# Shaping a nanobody against a ProQ/FinO domain protein

The target is a ProQ/FinO domain-containing protein from Rhizobium sp. MHM7A, and the binder is a nanobody of 119 residues.

Target sequence: MRRSSLAWRRRMAKRLGQQDREAVLDFHKLLAKNHPQTFSDPASPVARLAPLKVGIHRDLCEKYPDVSKKTIRNFVNGYVYHPAYLRLTAVAQTNRIDLEGQVSGVVTEEQAQHSLALMEKHAAERKARQQSKSA

Starting nanobody: QVKLQESGGGLVQPGGSLRLSCASSVPISRLVVMGWYRQAPGKQRELVAGITSDGFTGYADSVKGRFTISRDDAKNTVFLQMNSLTTEDTAVYYCNAIRLERGKLKRYWGQGTQVTVSS

The two are predicted to dock like this:
């Protein structure tokens, strides 16, 4: 189901301007083309393939020097806080993958608890928004 | 309230196998994470294996390759297949589930099932 995905996209739209959103989408498409083992196409029903390597932002900056650091930062932030990604990181010891799809580290117990807390925060925000619309 | 009931524990010789089951009183498709923890005498409770609603799994290093967690949504049950057991696997095994309830995450535990690996 994509309900939480749609609500998340609306929240992201509030945080980024149109040019920034377009740049992130273009970058996501490029990553899916060049690194299909790691990133699915943004239009795919499979939103996130696996948890990402800690520090993958640095790898992206190194591999894509012609893409602005702002775009890379915006992409990574939006990618890892997406509800589908948080579900992948809710179980400790789940493998993380690098840009080549190779195992590089695991989700720690602390990181899994952080993801669960974010899922709770997002659910509480959705409930509060629904209540304010009904008022 | 989520009630979890473990079964399948017992006494087994080293090298043997056991299959644990954890039945949930609610559809497991509505649970964020389910998993197994274990506690040996004098030790802290530790994660053994976990599984998300999407079917993604994680395993403690000590059990990788020997244990398999799985789910059967139709039976509202999560399983732990334990192969190549050693005395180091002797512990009480607890089922655990996390449910998102009215914007709050709540963690639920079973009562535990004893696994004893002894010659």
């Amino acid at each position: 189901m994509r309900r939480s995905s749609l609500a998340w996209r609306r929240r992201m739209a509030k945080r980024l301007g149109q040019q920034d959103r377009e740049a992130v989408l273009d970058f996501h498409k490029l990553l899916a083309k060049n690194h299909p083992q790691t990133f699915s196409d943004p239009a795919s029903p499979v939103a996130r393939l696996a948890p990402l390597k800690v520090g993958i932002h640095r790898d992206l900056c190194e591999k894509y020097p012609d893409v602005s650091k702002k775009t890379i930062r915006n992409f990574v932030n939006g990618y890892v806080y997406h509800p589908a990604y948080l579900r992948l990181t809710a179980v400790a010891q789940t493998n993380r993958i690098d840009l080549e799809g190779q195992v590089s580290g695991v989700v720690t117990e602390e990181q899994a608890q952080h993801s669960l807390a974010l899922m709770e925060k997002h659910a509480a925000e959705r409930k509060a928004r629904q209540q304010s619309k009904s008022a | 309230q989520v009630k979890l009931q473990e079964s399948g524990g017992g006494l087994v010789q080293p090298g043997g196998s056991l299959r644990l089951s954890c039945a949930s009183s609610v559809p497991i498709s509505r649970l964020v994470v389910m998993g197994w923890y274990r506690q040996a005498p004098g030790k802290q409770r530790e994660l053994v294996a976990g599984i998300t609603s999407d079917g993604f799994t994680g395993y403690a290093d000590s059990v990788k390759g020997r244990f398999t967690i799985s789910r059967d949504d139709a039976k509202n049950t999560v399983f732990l297949q334990m192969n190549s057991l050693t005395t180091e696997d002797t512990a009480v095994y607890y089922c655990n589930a996390i449910r998102l309830e009215r914007g709050k995450l709540k963690r639920y535990w079973g009562q535990g099932t004893q696994v004893t690996v002894s010659s």

Residues are numbered sequentially along each chain, without an antibody numbering scheme. All structures and binding effects described here are computed predictions, and none has been measured.

The site has two main parts. The first runs from a helix bearing the target's R87, L88 and A90, through a loop at V91 and A92, into a strand. Here the nanobody's V33 (CDR1) rests on A90 and V91, and its framework residue L47 meets A92. From CDR2, T52 touches the target's V91, F56 lies against L88, and D54 forms a salt bridge with R87.

The second part is a helical surface carrying the target's L116, M119, E120 and A123. The nanobody's V32 (CDR1) meets M119, while CDR3 places I98 on L116, L100 on A123, and L105 on L116 and E120.

Each variant makes a change in the nanobody and is compared with the parent sequence, meaning the best design up to that point.

## 1. T57L

T57, in CDR2, only grazes the target's V91 and T94. With leucine in its place, the nanobody is far less likely to bind, by the model, and the parent sequence is kept.

The variant has no reliably predicted position on the target, so there are no new contacts to examine. Leucine is larger than threonine and lacks its hydroxyl group, but the faint original contacts do not explain so large a loss.

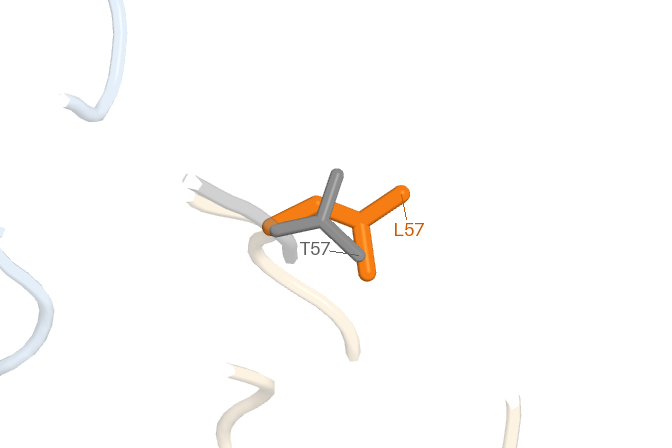
T57L is laid onto the parent's pose, with the old side chain gray and the new one orange; target residues are blue in these close-ups, though none is near enough to be drawn here. Here and below, any dashes link polar atoms that lie close in one sampled model; the description keeps to bonds found in a majority of the models.

## 2. G103A

G103, in CDR3, makes only faint contact with the target's E120, A123 and A124. The model rates the alanine variant more likely to bind, and it becomes the parent sequence.

A103 sits against the target's A123 and A124. Alanines leave a low, nonpolar patch on a helix, which an added methyl group is well suited to cover. Alanine also restricts the backbone more than glycine does, which may help steady the loop.

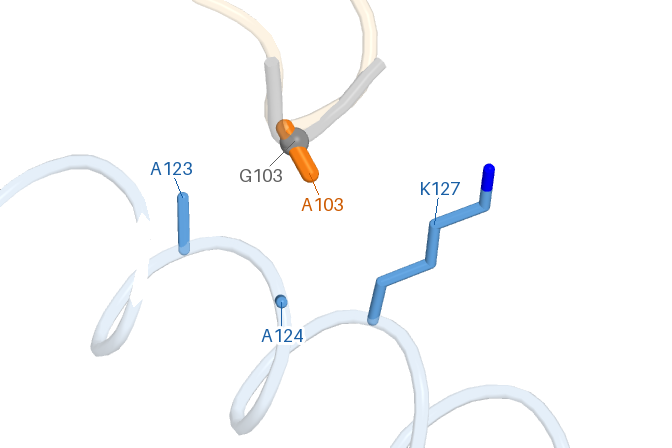
G103A is shown with the target's A123, A124 and K127.

## 3. L105V

The side chain of L105, in CDR3, lies against the target's L116 and E120, and its backbone donates or accepts a hydrogen bond in a link to E120. Shortening it to valine leaves the predicted likelihood of binding about the same, so the parent sequence stands.

V105 gives up the packing against E120 but retains both the contact with L116 and the hydrogen bond. A smaller hydrophobic side chain appears to be enough here.

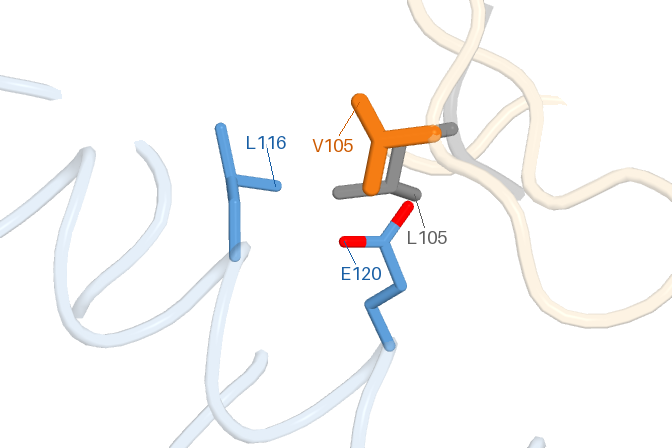
L105V is shown beside the target's L116 and E120.

## 4. R102D

R102, also in CDR3, just brushes the target's K127. Exchanging it for aspartate makes the nanobody more likely to bind, by the model, and this change is carried forward with G103A.

D102 forms a salt bridge with that lysine. Arginine and lysine are both positive, so the likely benefit is that an attraction replaces a mild repulsion. Even a residue that hardly reaches the target can be useful when a charge lies nearby.

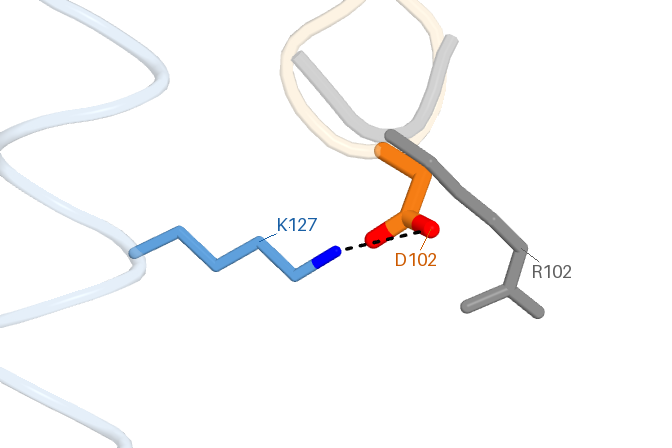
R102D is shown with the target's K127.

## 5. D102Y

The next change puts tyrosine in place of D102, the salt-bridge partner of the target's K127. This variant is less likely to bind, according to the model, and aspartate is retained.

Y102 scarcely reaches the lysine, and the neighboring A103 loses a contact that it makes with K127 in the parent. Aspartate is thus favored over both a positive side chain and a neutral aromatic one, which suggests that the negative charge itself matters.

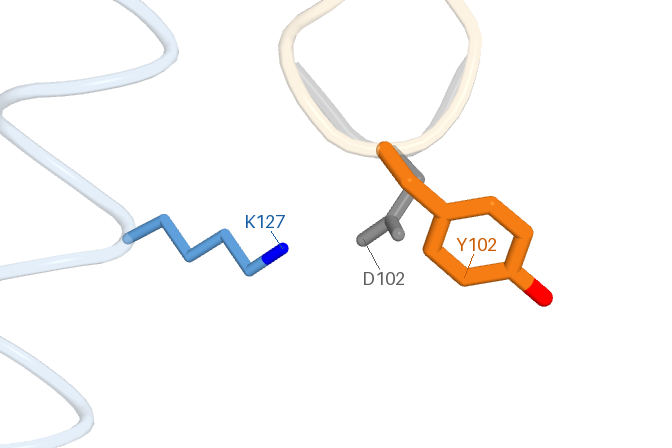
D102Y is shown next to the target's K127.

## 6. D54W

D54, in CDR2, forms a salt bridge with the target's R87. With tryptophan here, the model finds the nanobody about as likely to bind as before. The parent sequence keeps D54.

W54 lies against R87. An indole ring can pack well on arginine, and this contact may compensate for the lost charge pair. Salt bridges therefore need to be judged individually, since an aromatic residue stands in for aspartate here but not at position 102.

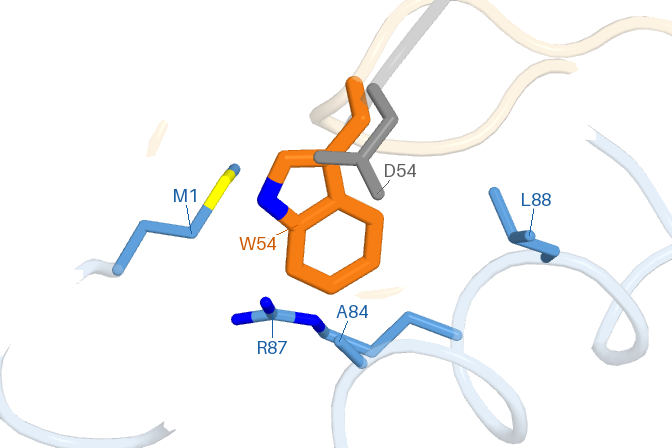
D54W is shown among the target's M1, A84, R87 and L88.

## 7. V32A

V32, in CDR1, rests on the target's M119. Trimming it to alanine gives a variant that is less likely to bind, by the model, and the change is dropped.

A32 has only a glancing contact with M119, and the nanobody's A103 no longer packs against the target's K127. Alanine is probably too short to cover the methionine. The loss in CDR3 suggests that the fit along the helix shifts as well.

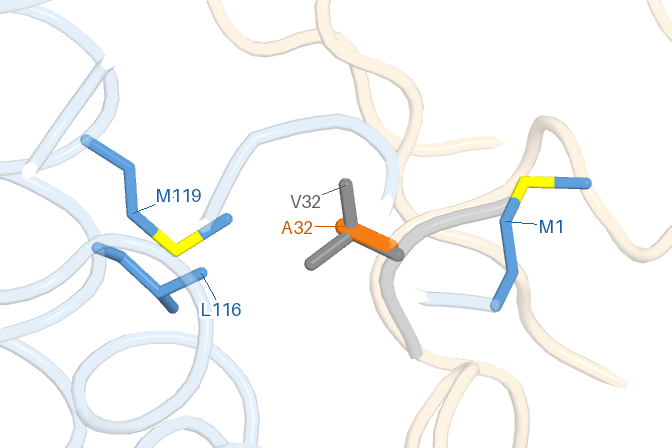
V32A is shown with the target's M1, L116 and M119.

## 8. T52N

T52, in CDR2, packs against the target's V91. By the model, the asparagine variant is far more likely to bind. It becomes the parent sequence, with R102D and G103A still in place.

N52 keeps the V91 contact and adds a hydrogen bond to the backbone of the target's R87. Its amide reaches farther than threonine's hydroxyl, and bonding to a relatively fixed backbone group may help anchor CDR2. Elsewhere, the nanobody's L47 gains a contact with the target's E109, while its V33 loses one with V91. The benefit may therefore reflect a small reseating as well as the new bond.

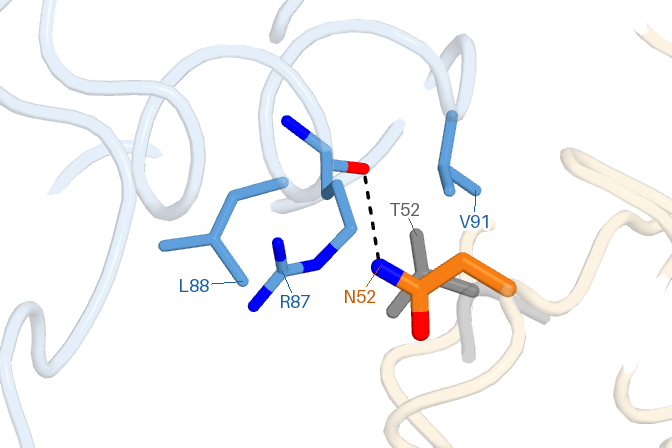
T52N is shown with the target's R87, L88 and V91.

## 9. Y59V

Y59, in CDR2, has a backbone hydrogen bond with the target's Q93. Substituting valine makes little difference to how likely the nanobody is to bind in the model, and tyrosine stays.

V59 only skims Q93, without the hydrogen bond, and the nanobody's F56 loses a contact with the target's L49. Neither interaction seems essential in this parent.

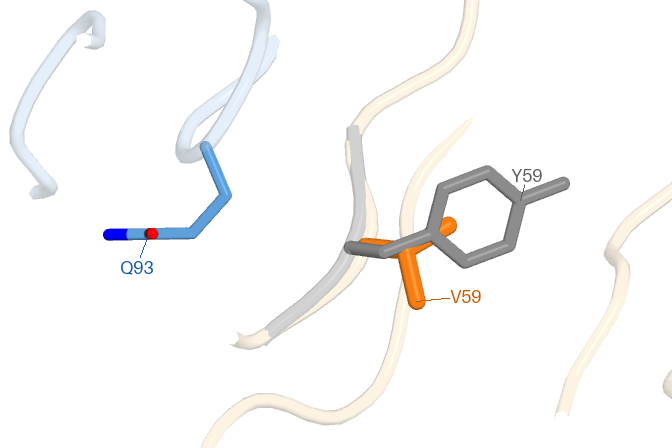
Y59V is shown beside the target's Q93.

## 10. T57K

T57, still in faint contact with the target's V91 and T94, is now changed to lysine. The model sees no clear change in the likelihood of binding, so the parent sequence remains.

K57 touches the same residues just as lightly. Its flexible, charged side chain may simply point into solvent. Because lysine is tolerated, bulk alone is a poor explanation for the T57L result, although that change was made in a different parent.

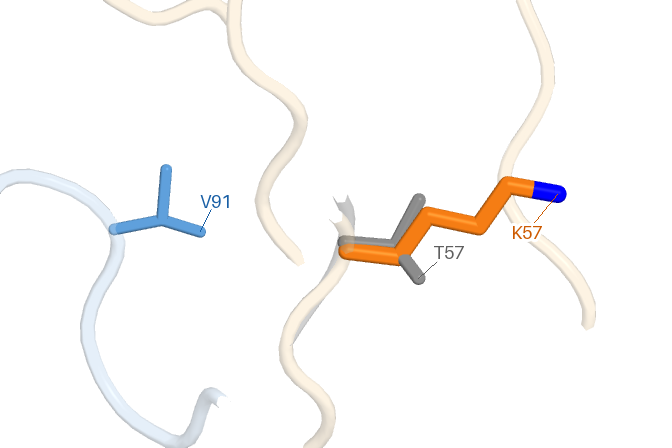
T57K is shown with the target's V91.

## 11. T57S

Serine is tried at the same position, removing a methyl group from T57 beside the target's V91 and T94. The variant is about as likely to bind as its parent, by the model, and is not adopted.

S57 again makes only marginal contact. Threonine, serine and lysine all have polar groups, so this position may prefer a residue that is comfortable in water.

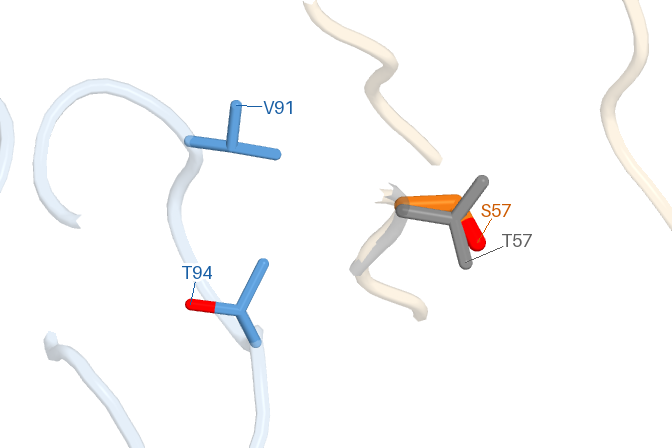
T57S is shown near the target's V91 and T94.

## 12. Y59R

Arginine replaces Y59, whose link to the target is the backbone hydrogen bond with Q93. The modelled likelihood of binding is essentially unchanged, and the parent sequence is kept.

R59 grazes the target's A92 and Q93 and forms no salt bridge. Two very different replacements now lose the hydrogen bond at no evident cost, which suggests that this position contributes little.

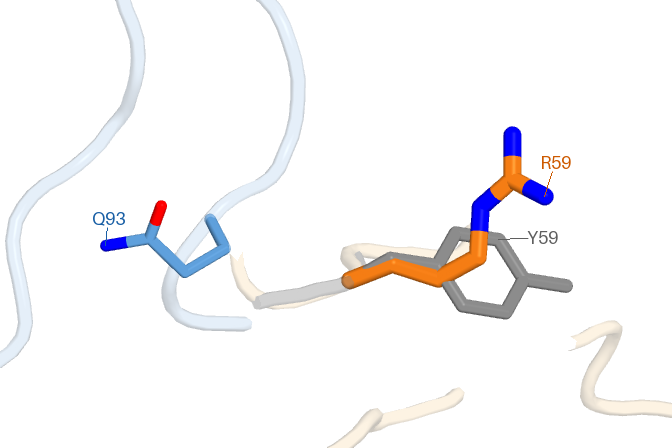
Y59R is shown next to the target's Q93.

## 13. V32L

V32, which contacts the target's M119, is enlarged to leucine. The model rates this variant neither more nor less likely to bind, so valine stays.

L32 still rests on M119, and the nanobody's L100 picks up a contact with the target's E120. Taken with V32A, this suggests a size threshold: the side chain needs to reach the methionine, and extra length brings no clear benefit.

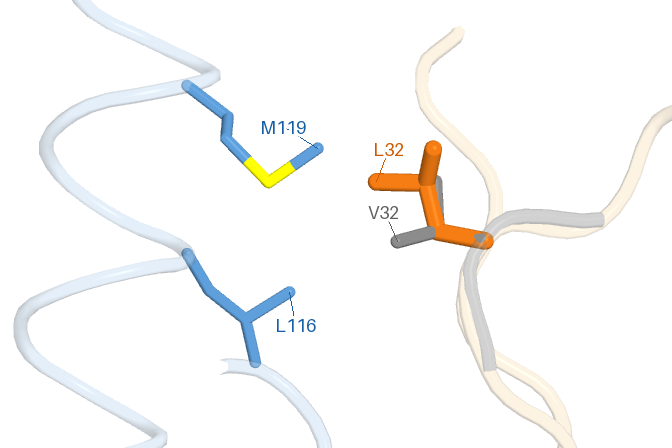
V32L is shown with the target's L116 and M119.

## 14. L105D

Aspartate replaces L105, which packs against the target's L116 and E120 and has a backbone hydrogen bond with E120. The result is far less likely to bind, by the model, and leucine is retained.

The hydrogen bond survives, but D105 loses the packing and brings a negative charge close to E120. The rest of CDR3 is disturbed too: L100 moves from the target's A123 to M119, and A103 loses contact with A123 and A124. Repulsion and lost hydrophobic contact probably act together. Aspartate suits position 102 facing a lysine, but here it faces a glutamate.

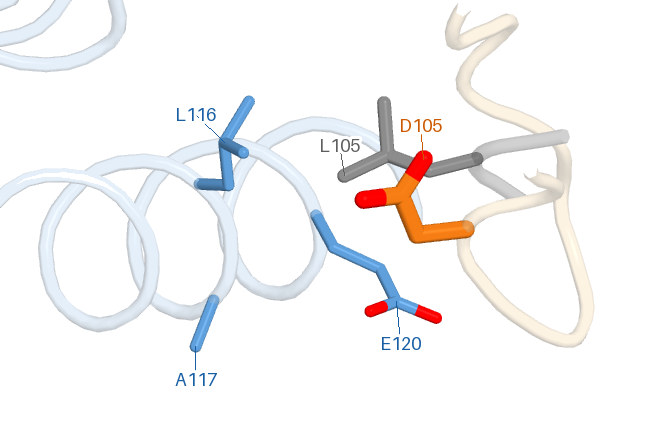
L105D is shown with the target's L116, A117 and E120.

## 15. L105V

Valine again replaces L105 against the target's L116 and E120, this time in a parent that also carries T52N and R102D. Once more the model finds the variant about equally likely to bind, and the parent sequence stands.

V105 now packs against both residues and keeps the backbone hydrogen bond. The nanobody's R107 also gains a hydrogen bond to the target's Q113, with no clear overall benefit. The tolerance of valine in both parents supports a need for nonpolar character more than for leucine's exact shape.

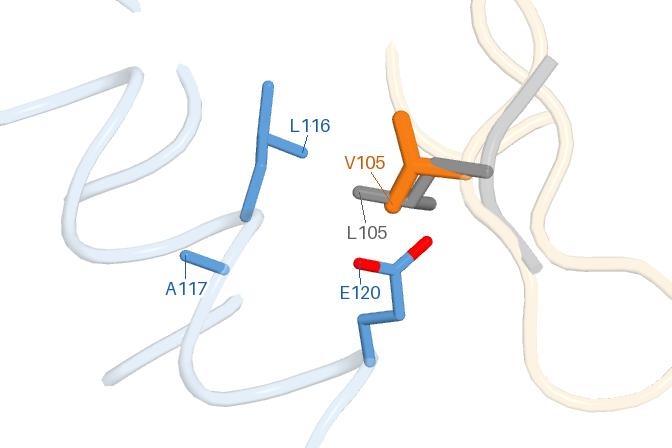
L105V is shown beside the target's L116, A117 and E120.

## What the target asks of a binder

The best design is T52N + R102D + G103A. By the model, it is far more likely to bind than the starting nanobody, and its interface is predicted with confidence.

Final nanobody: QVKLQESGGGLVQPGGSLRLSCASSVPISRLVVMGWYRQAPGKQRELVAGINSDGFTGYADSVKGRFTISRDDAKNTVFLQMNSLTTEDTAVYYCNAIRLEDAKLKRYWGQGTQVTVSS

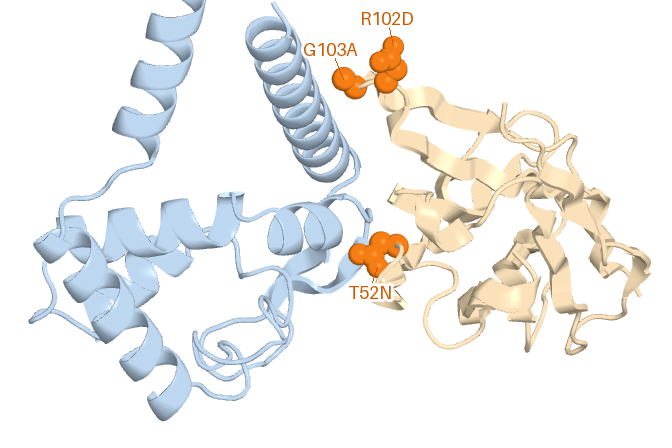
The whole final complex is shown with the target in pale blue, the nanobody in pale orange and the side chains that differ from the start as orange spheres.

Along the target's helix from L116 to K127, the predictions favor nonpolar contacts with a charge pair at the end. The nanobody needs valine or leucine at position 32 against M119, and leucine or valine at 105 against L116. Alanine at 103 suits the flat patch at A123 and A124, and aspartate at 102 complements K127.

Around the target's R87 and V91, the predictions favor asparagine at nanobody position 52, the largest single gain, where it bonds to the target's backbone. Position 54 can meet R87 with either aspartate or tryptophan. The nanobody's V33, L47, F56, I98 and L100 supply further hydrophobic contacts, though their preferences are untested. Position 59 accepts varied side chains, and 57 accepts the polar ones tried.

The predictions argue against a negative charge at position 105 beside the target's E120, a side chain as short as alanine at 32, arginine or tyrosine in place of aspartate at 102, and leucine at 57.